The target is a winged helix-turn-helix transcriptional regulator from Chloroflexota.

Target sequence: MKEREYLLLEAIADDEMATQAGLASNLDIAVGSVNWYIKRLIGRGYLKATRMDRTRLRYNLTAEGMRALTQRATQYMKDSLSVYKQLRQDAVALLKEVEAKGITQVYLRDQDEAMDIMRLSCIESGITIEDKPSQWVIKHNGLSYRLSEHSPVKEKA

Starting minibinder sequence: EDEDEDEDDEEFVREIGSFIFQAAMKPDDRKKHRKELEKLLKKHGVTDPKEILEEFDAIMDEMSKDVKRIERRARRKAAKAAQ

Backbone model:
């Protein structure tokens, strides 16, 4: 199933009374595209159209459509587990370098999931987390943890 | 290539991922977090959350394993140091 189709399923699950124009506006795509996706999802058995009156249709997820959303949600939960495991390994690896340098106290600069995992790993290894910036700072740049030394007062510029 | 590489940053799936991660870091509150997940799923129109909650439980068992072990070890170290 294409990403646009998942977005449309999710929008319909959120508001089953949505019109095609409302869905198009919500998803920032042309109304004709919404109509194409709806017809495709009905043909695949993910949506059901029910006539409300002579001029209006209501769209509802079928059991298969609900299963498709459920499977996507569970995949994101599994991806979160994979991210957790990778960050844990990376944090342990950095803290071995910290220990090898004889460092016993660090400051964790950021307040995000990566730093939550580093905090956990510091507790595991017995490294103290300081509440103010100090000589040794750990941060995560989206790819890796990094250890930085807070520079002493520079001599001359 | 005609490959669509747009990552889908759907609010629903992003909320689920972030919630799972945060819940794993606080394993003592698992019952509370499970109820919060039920509420989030209902908000987004999931009327039969059974399968998702079973997957939640399985993932919590995996993600919180290290957290529980580390907290138990830290408690032992603190008790030993306080002697």
């Amino acid at each position: 199933m294409k990403e646009r189709e998942y977005l449309l399923l999710e929008a319909i699950a959120d508001d089953e009374m949505a019109t095609q124009a409302g869905l198009a506006s919500n998803l920032d795509i042309a109304v004709g595209s919404v109509n194409w996706y709806i017809k495709r999802l009905i043909g695949r058995g993910y949506l059901k159209a029910t006539r409300m009156d002579r001029t209006r249709l209501r769209y509802n997820l079928t059991a298969e459509g609900m299963r498709a959303l459920t499977q996507r949600a569970t995949q994101y939960m599994k991806d979160s587990l994979s991210v957790y495991k990778q960050l844990r390994q990376d944090a342990v690896a950095l803290l071995k370098e910290v220990e090898a340098k004889g460092i016993t106290q660090v400051y964790l600069r950021d307040q995000d999931e990566a730093m939550d995992i580093m905090r956990l790993s510091c507790i595991e290894s017995g490294i103290t987390i300081e509440d103010k910036p100090s000589q040794w700072v750990i941060k995560h740049n989206g790819l890796s943890y990094r250890l930085s030394e807070h520079s002493p007062v520079k001599e001359k510029a | 290539e005609d490959e669509d590489e747009d990552e889908d940053d759907e609010e629903f799936v992003r909320e689920i991922g972030s919630f799972i991660f945060q819940a794993a870091m606080k394993p003592d509150d698992r019952k509370k977090h499970r109820k919060e997940l039920e509420k989030l799923l209902k908000k987004h129109g999931v009327t039969d959350p059974k399968e998702i909650l079973e997957e939640f439980d399985a993932i919590m068992d995996e993600m919180s394993k290290d957290v529980k072990r580390i907290e138990r070890r830290a408690r032992r170290k603190a008790a030993k140091a306080a002697q």

All structures and binding outcomes here are computed predictions, with no measurements behind them.

## Candidate 1: A81G

Binder A81, in helix 3, has no steady contact with the target. Does A81G strengthen binding? No, predicted binding stays about the same, and the starting design remains the template, the best design so far. Glycine makes no steady contact either, which probably explains the tolerance.

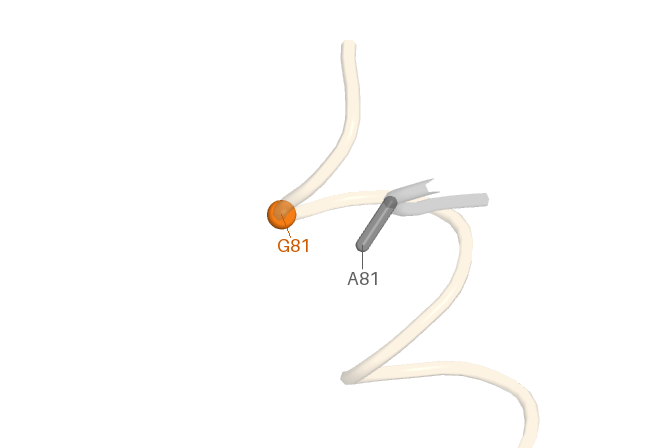
A81G, with the old residue gray and the new one orange; target residues, blue in other close-ups, are too distant to appear. Dashes in these pictures mark polar contacts in a single prediction; the discussion ignores those that don't recur across predictions.

## Candidate 2: E10M/I59Q/M63W/I70R

Binder E10 has no steady partner, but in helix 3, I59 touches target M77 and K78, M63 touches target S80, L81 and Y84, and I70 touches target L120, I123 and E124. Is E10M/I59Q/M63W/I70R an improvement over the template? No, it is a predicted step backward. No reliable binding arrangement emerges. Disturbing hydrophobic packing is a plausible cause, though no single change can be blamed.

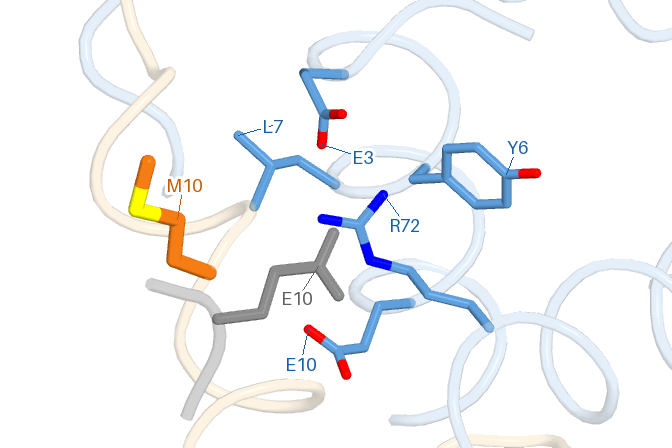
E10M, overlaid on the template's pose near target E3, Y6, L7, E10 and R72.

## Candidate 3: F12R

In helix 1, binder F12 rests against target A73. Is binding diminished in the F12R variant? Yes, predicted binding is diminished, and the binder's placement becomes uncertain. In this template, a charged side chain may be a poor substitute for a ring lying against alanine.

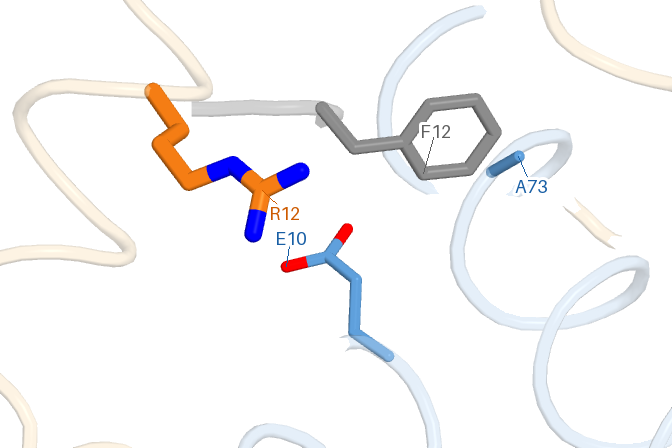
F12R, overlaid on the template's pose near target E10 and A73.

## Candidate 4: I70L

Binder I70 lies against target L120, I123 and E124. Does I70L strengthen binding? No, predicted binding gets weaker, with no dependable pose to inspect. Leucine is similarly hydrophobic but branches farther from the backbone, so shape may matter here.

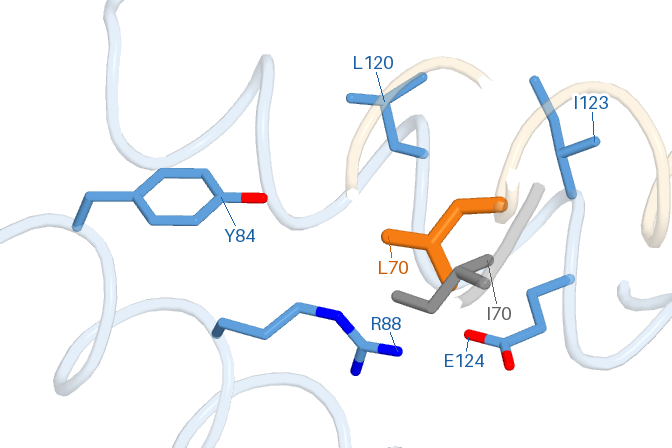
I70L beside target Y84, R88, L120, I123 and E124.

## Candidate 5: V13R

Binder V13, in helix 1, touches target Y76. Is V13R an improvement over the template? Yes, it is a large predicted improvement and becomes the new template.

R13 still meets target Y76, but the pose shifts: binder I16 now also reaches that tyrosine, F21 reaches target S80, and V46 reaches target L69. Arginine's long chain can lie along a ring while its charge stays exposed, and the gain may come from the resulting reseating of the binder.

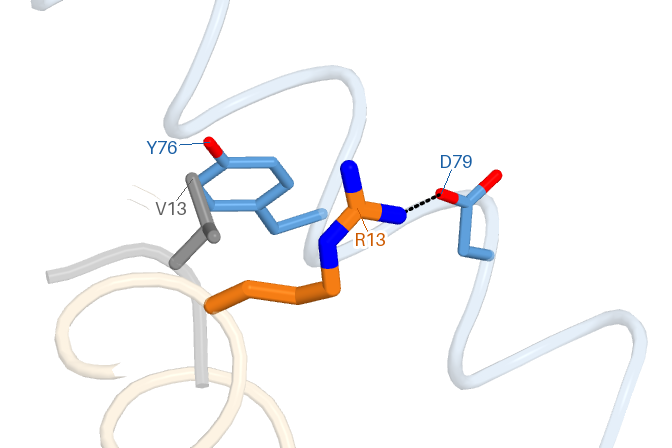
V13R beside target Y76 and D79.

## Candidate 6: D2R/D9Q/Q22R/I70A

Binder D2 and Q22 lack steady partners, D9 forms a salt bridge with target R72, and I70 touches target L120, I123 and E124. Is binding diminished in D2R/D9Q/Q22R/I70A? No, predicted binding is enhanced, and all four changes enter the template.

Q9 meets target E3, R22 grazes target E113, A70 retains target L120 and E124, and R2 stays free. Binder R73 takes over the salt bridge to target E124 from binder R69, which no longer sits near the like charge of target R88. Better charge pairing may help, but the individual contributions cannot be separated.

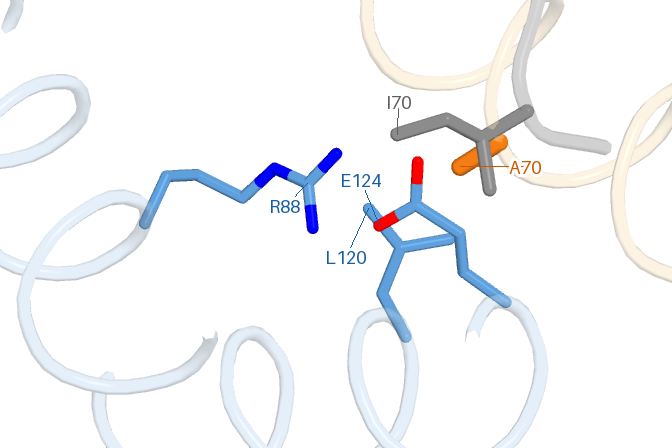
I70A beside target R88, L120 and E124.

## Candidate 7: I16A/S18G/M63F/K77R

Binder I16 touches target Y76 and M77, and M63 touches target L81 and Y84. Binder S18 hydrogen-bonds to target E113, and K77 to the backbone of target S125. Does I16A/S18G/M63F/K77R strengthen binding? No, predicted binding gets far weaker, and the binder cannot be placed reliably. Lost packing, a lost hydrogen bond or a helix loosened by glycine could each contribute.

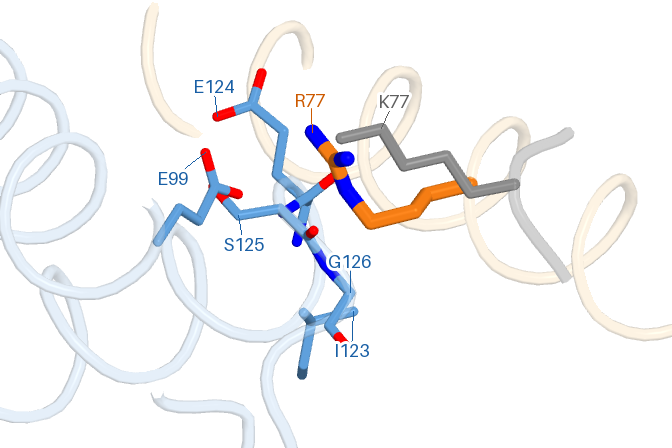
K77R, overlaid on the template's pose near target E99, I123, E124, S125 and G126.

## Candidate 8: F21Y/I59T

Binder F21 nestles among target S80, V83, Y84, L87, E113 and I117, while I59 touches target M77, K78 and L81. Is F21Y/I59T an improvement? No, it is a predicted step backward. Y21 keeps only target E113, and T59 just brushes target M77 and L81. Both changes bring a hydroxyl into largely nonpolar surroundings, so either could be costly.

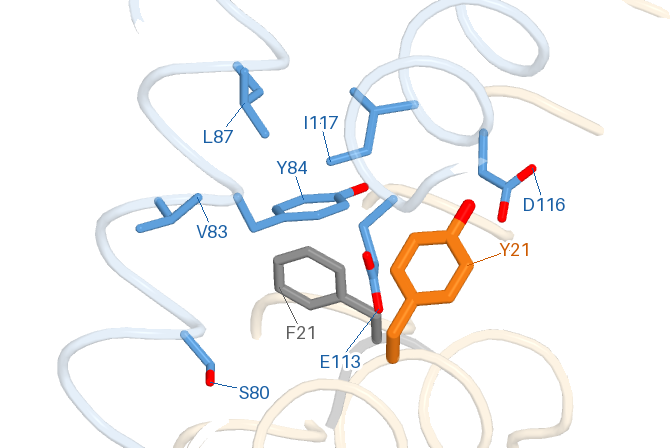
F21Y among target S80, V83, Y84, L87, E113, D116 and I117.

## Candidate 9: I59V

Binder I59 sits against target M77, K78 and L81. Is binding diminished with I59V? No, predicted binding is undiminished, and the template stays. Valine only skims target M77 and L81, suggesting that close packing at this position is dispensable.

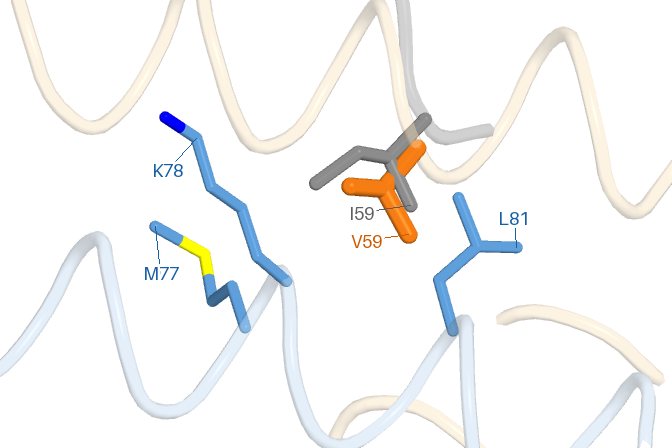
I59V beside target M77, K78 and L81.

## Candidate 10: F12L/A74K

Binder F12 covers target R72, A73 and Y76, and A74 touches target I123. Does F12L/A74K strengthen binding? No, predicted binding stays about the same, and neither change is kept. L12 retains the ring's partners, while K74 lightly touches target I123 and E124. An aliphatic side chain apparently can do the ring's job.

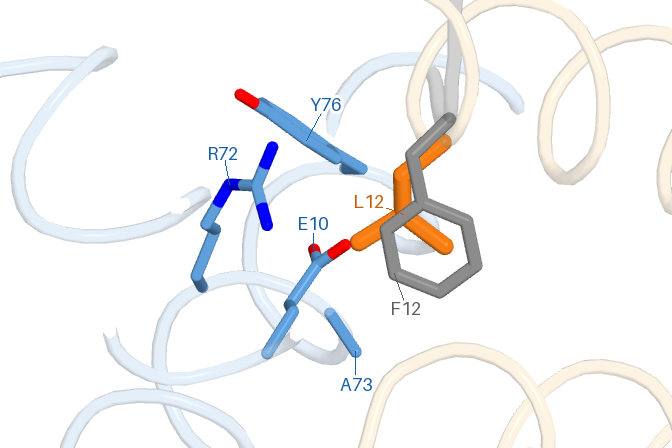
F12L beside target E10, R72, A73 and Y76.

## Candidate 11: F12R/I59Q

Binder F12 meets target R72, A73 and Y76, and I59 meets target M77, K78 and L81. Is F12R/I59Q an improvement? No, it is predicted to be on par, so the template stands.

R12 forms a salt bridge with target E10 but approaches positive target R72. Q59 touches target L81 and hydrogen-bonds to target K85. These polar contacts may offset lost packing. Since F12R alone hurt the starting design, its effect seems to depend on the surrounding sequence.

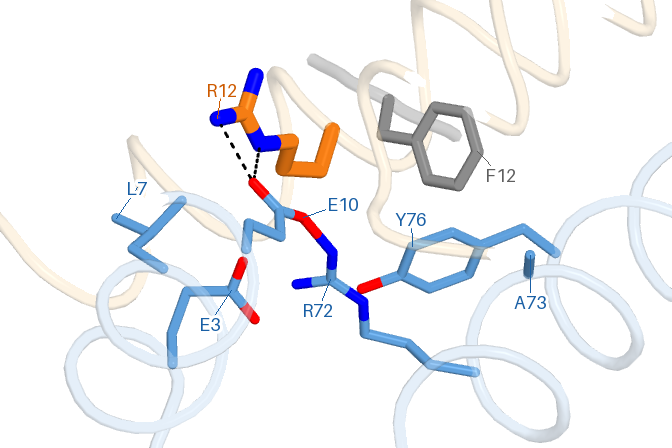
F12R beside target E3, L7, E10, R72, A73 and Y76.

## Candidate 12: I16Y/F21S/H44S/A70R

Binder I16 touches target Y76 and M77, F21 fills the patch around target Y84, H44 hydrogen-bonds to target E10, and A70 meets target L120 and E124. Is binding diminished in I16Y/F21S/H44S/A70R? Yes, predicted binding is greatly diminished, and no trustworthy pose remains. Removing the F21 ring while enlarging other interface residues plausibly spoils the fit.

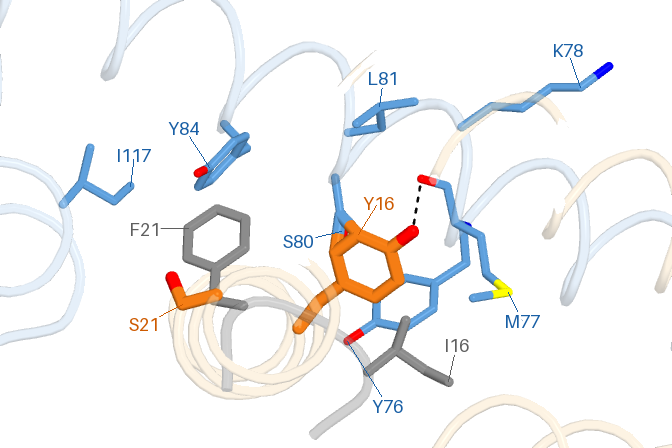
F21S and I16Y near target Y76, M77, S80, L81, Y84 and I117.

## Candidate 13: R2E/M25W/H44D/I59V

Binder R2 has no steady partner, M25 touches target I117, H44 hydrogen-bonds to target E10, and I59 meets target M77, K78 and L81. Does R2E/M25W/H44D/I59V strengthen binding? No, predicted binding gets weaker.

W25 spreads over target D116, I117 and L120, but D44 loses the hydrogen bond and puts an acid near acidic target E10. Because I59V alone was tolerated, that repulsion or tryptophan's bulk seems a likelier cause.

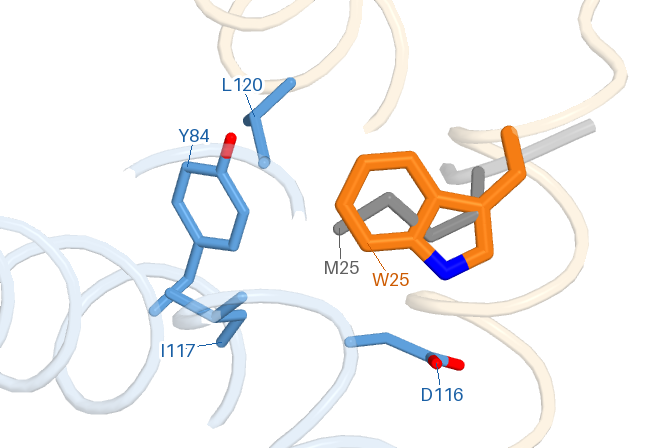
M25W beside target Y84, D116, I117 and L120.

## Candidate 14: E5D/E62Q

Binder E5 grazes target R4 and Y37, while E62 touches target L81 and forms a salt bridge with target K85. Is E5D/E62Q an improvement? No, it is on par in the prediction and is not kept. Neither new residue holds a steady contact, so the salt bridge may be dispensable, or offset by new packing on target L81 and Y84.

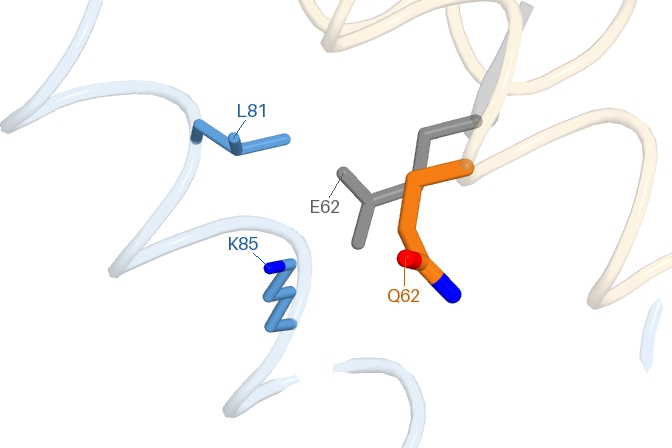
E62Q beside target L81 and K85.

## Candidate 15: A78Y

Binder A78, late in helix 3, makes no lasting target contact. Is binding diminished with A78Y? No, predicted binding is undiminished, and the template is unchanged. Even tyrosine finds no steady partner, suggesting that this position lies outside the interface.

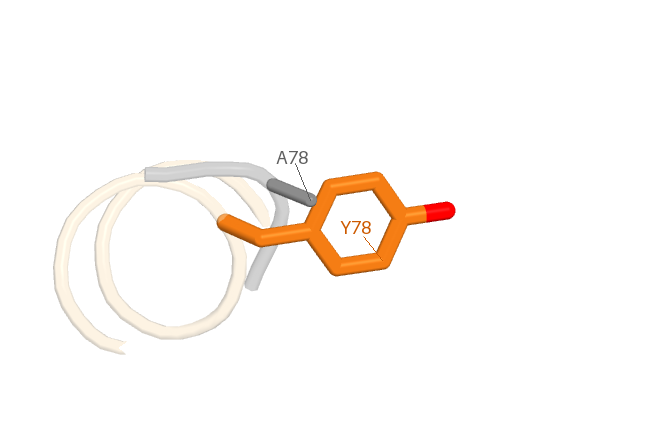
A78Y, with no target residue near enough to draw.

## Candidate 16: M25L/F56L

Binder M25, in helix 1, touches target I117, and F56, in helix 3, touches target M77. Does M25L/F56L strengthen binding? Yes, it strengthens predicted binding, and both changes join the template.

L25 reaches target Y84, D116, I117 and L120, while L56 only brushes target M77. Binder I20, A24 and L37 gain contacts with target L81, Y84 and M77, respectively. Together, the changes may let the hydrophobic surfaces settle closer.

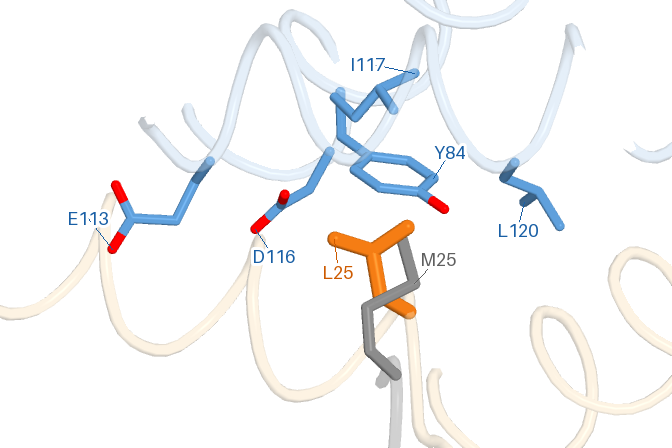
M25L beside target Y84, E113, D116, I117 and L120.

## Candidate 17: E1F/E3M/L25M/L37G

Binder E1 and E3 form salt bridges with target K2 and R4. Binder L25 covers target Y84, D116, I117 and L120, and L37 touches target M77. Is E1F/E3M/L25M/L37G an improvement? No, it is a large predicted step backward.

F1 and M3 move to target S33 and W36, M25 keeps only target D116 and I117, and G37 loses contact. Lost salt bridges, thinner packing and a glycine in helix 2 may all contribute.

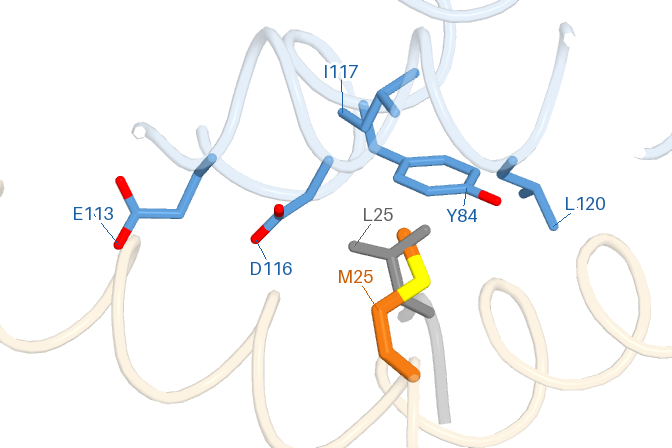
L25M beside target Y84, E113, D116, I117 and L120.

## What the predictions favor

Candidate 16 is the best design overall. It carries D2R/D9Q/V13R/Q22R/M25L/F56L/I70A and is predicted to bind far better than the start.

Final sequence: EREDEDEDQEEFRREIGSFIFRAALKPDDRKKHRKELEKLLKKHGVTDPKEILEELDAIMDEMSKDVKRAERRARRKAAKAAQ

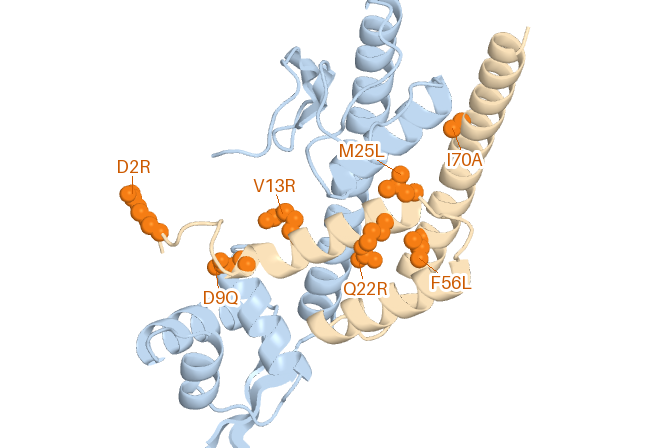
The final complex, with the target pale blue, the binder pale orange and side chains that differ from the start as orange spheres.

The predictions favor a hydrophobic face on binder helix 1, where I16, I20, F21 and L25 cover target Y76, M77, L81, Y84 and I117, supported by binder L37 and M63. Arginine at binder position 13 is the only gain traced to a single change. Around this core, the favored design pairs binder R13, R22 and R73 with target E3, E113 and E124, and binder E1, E3 and D66 with target K2, R4 and R88.

Binder position 59 accepts valine, position 12 can take leucine, and positions 78 and 81 appear to matter little. Alanine serves at position 70, where leucine hurts predicted binding and arginine appears only in losing candidates. On the less certain evidence of combined changes, the predictions also discourage polar replacements for binder F21, resizing I16, an acid at position 44, and glycine where the helices meet the target.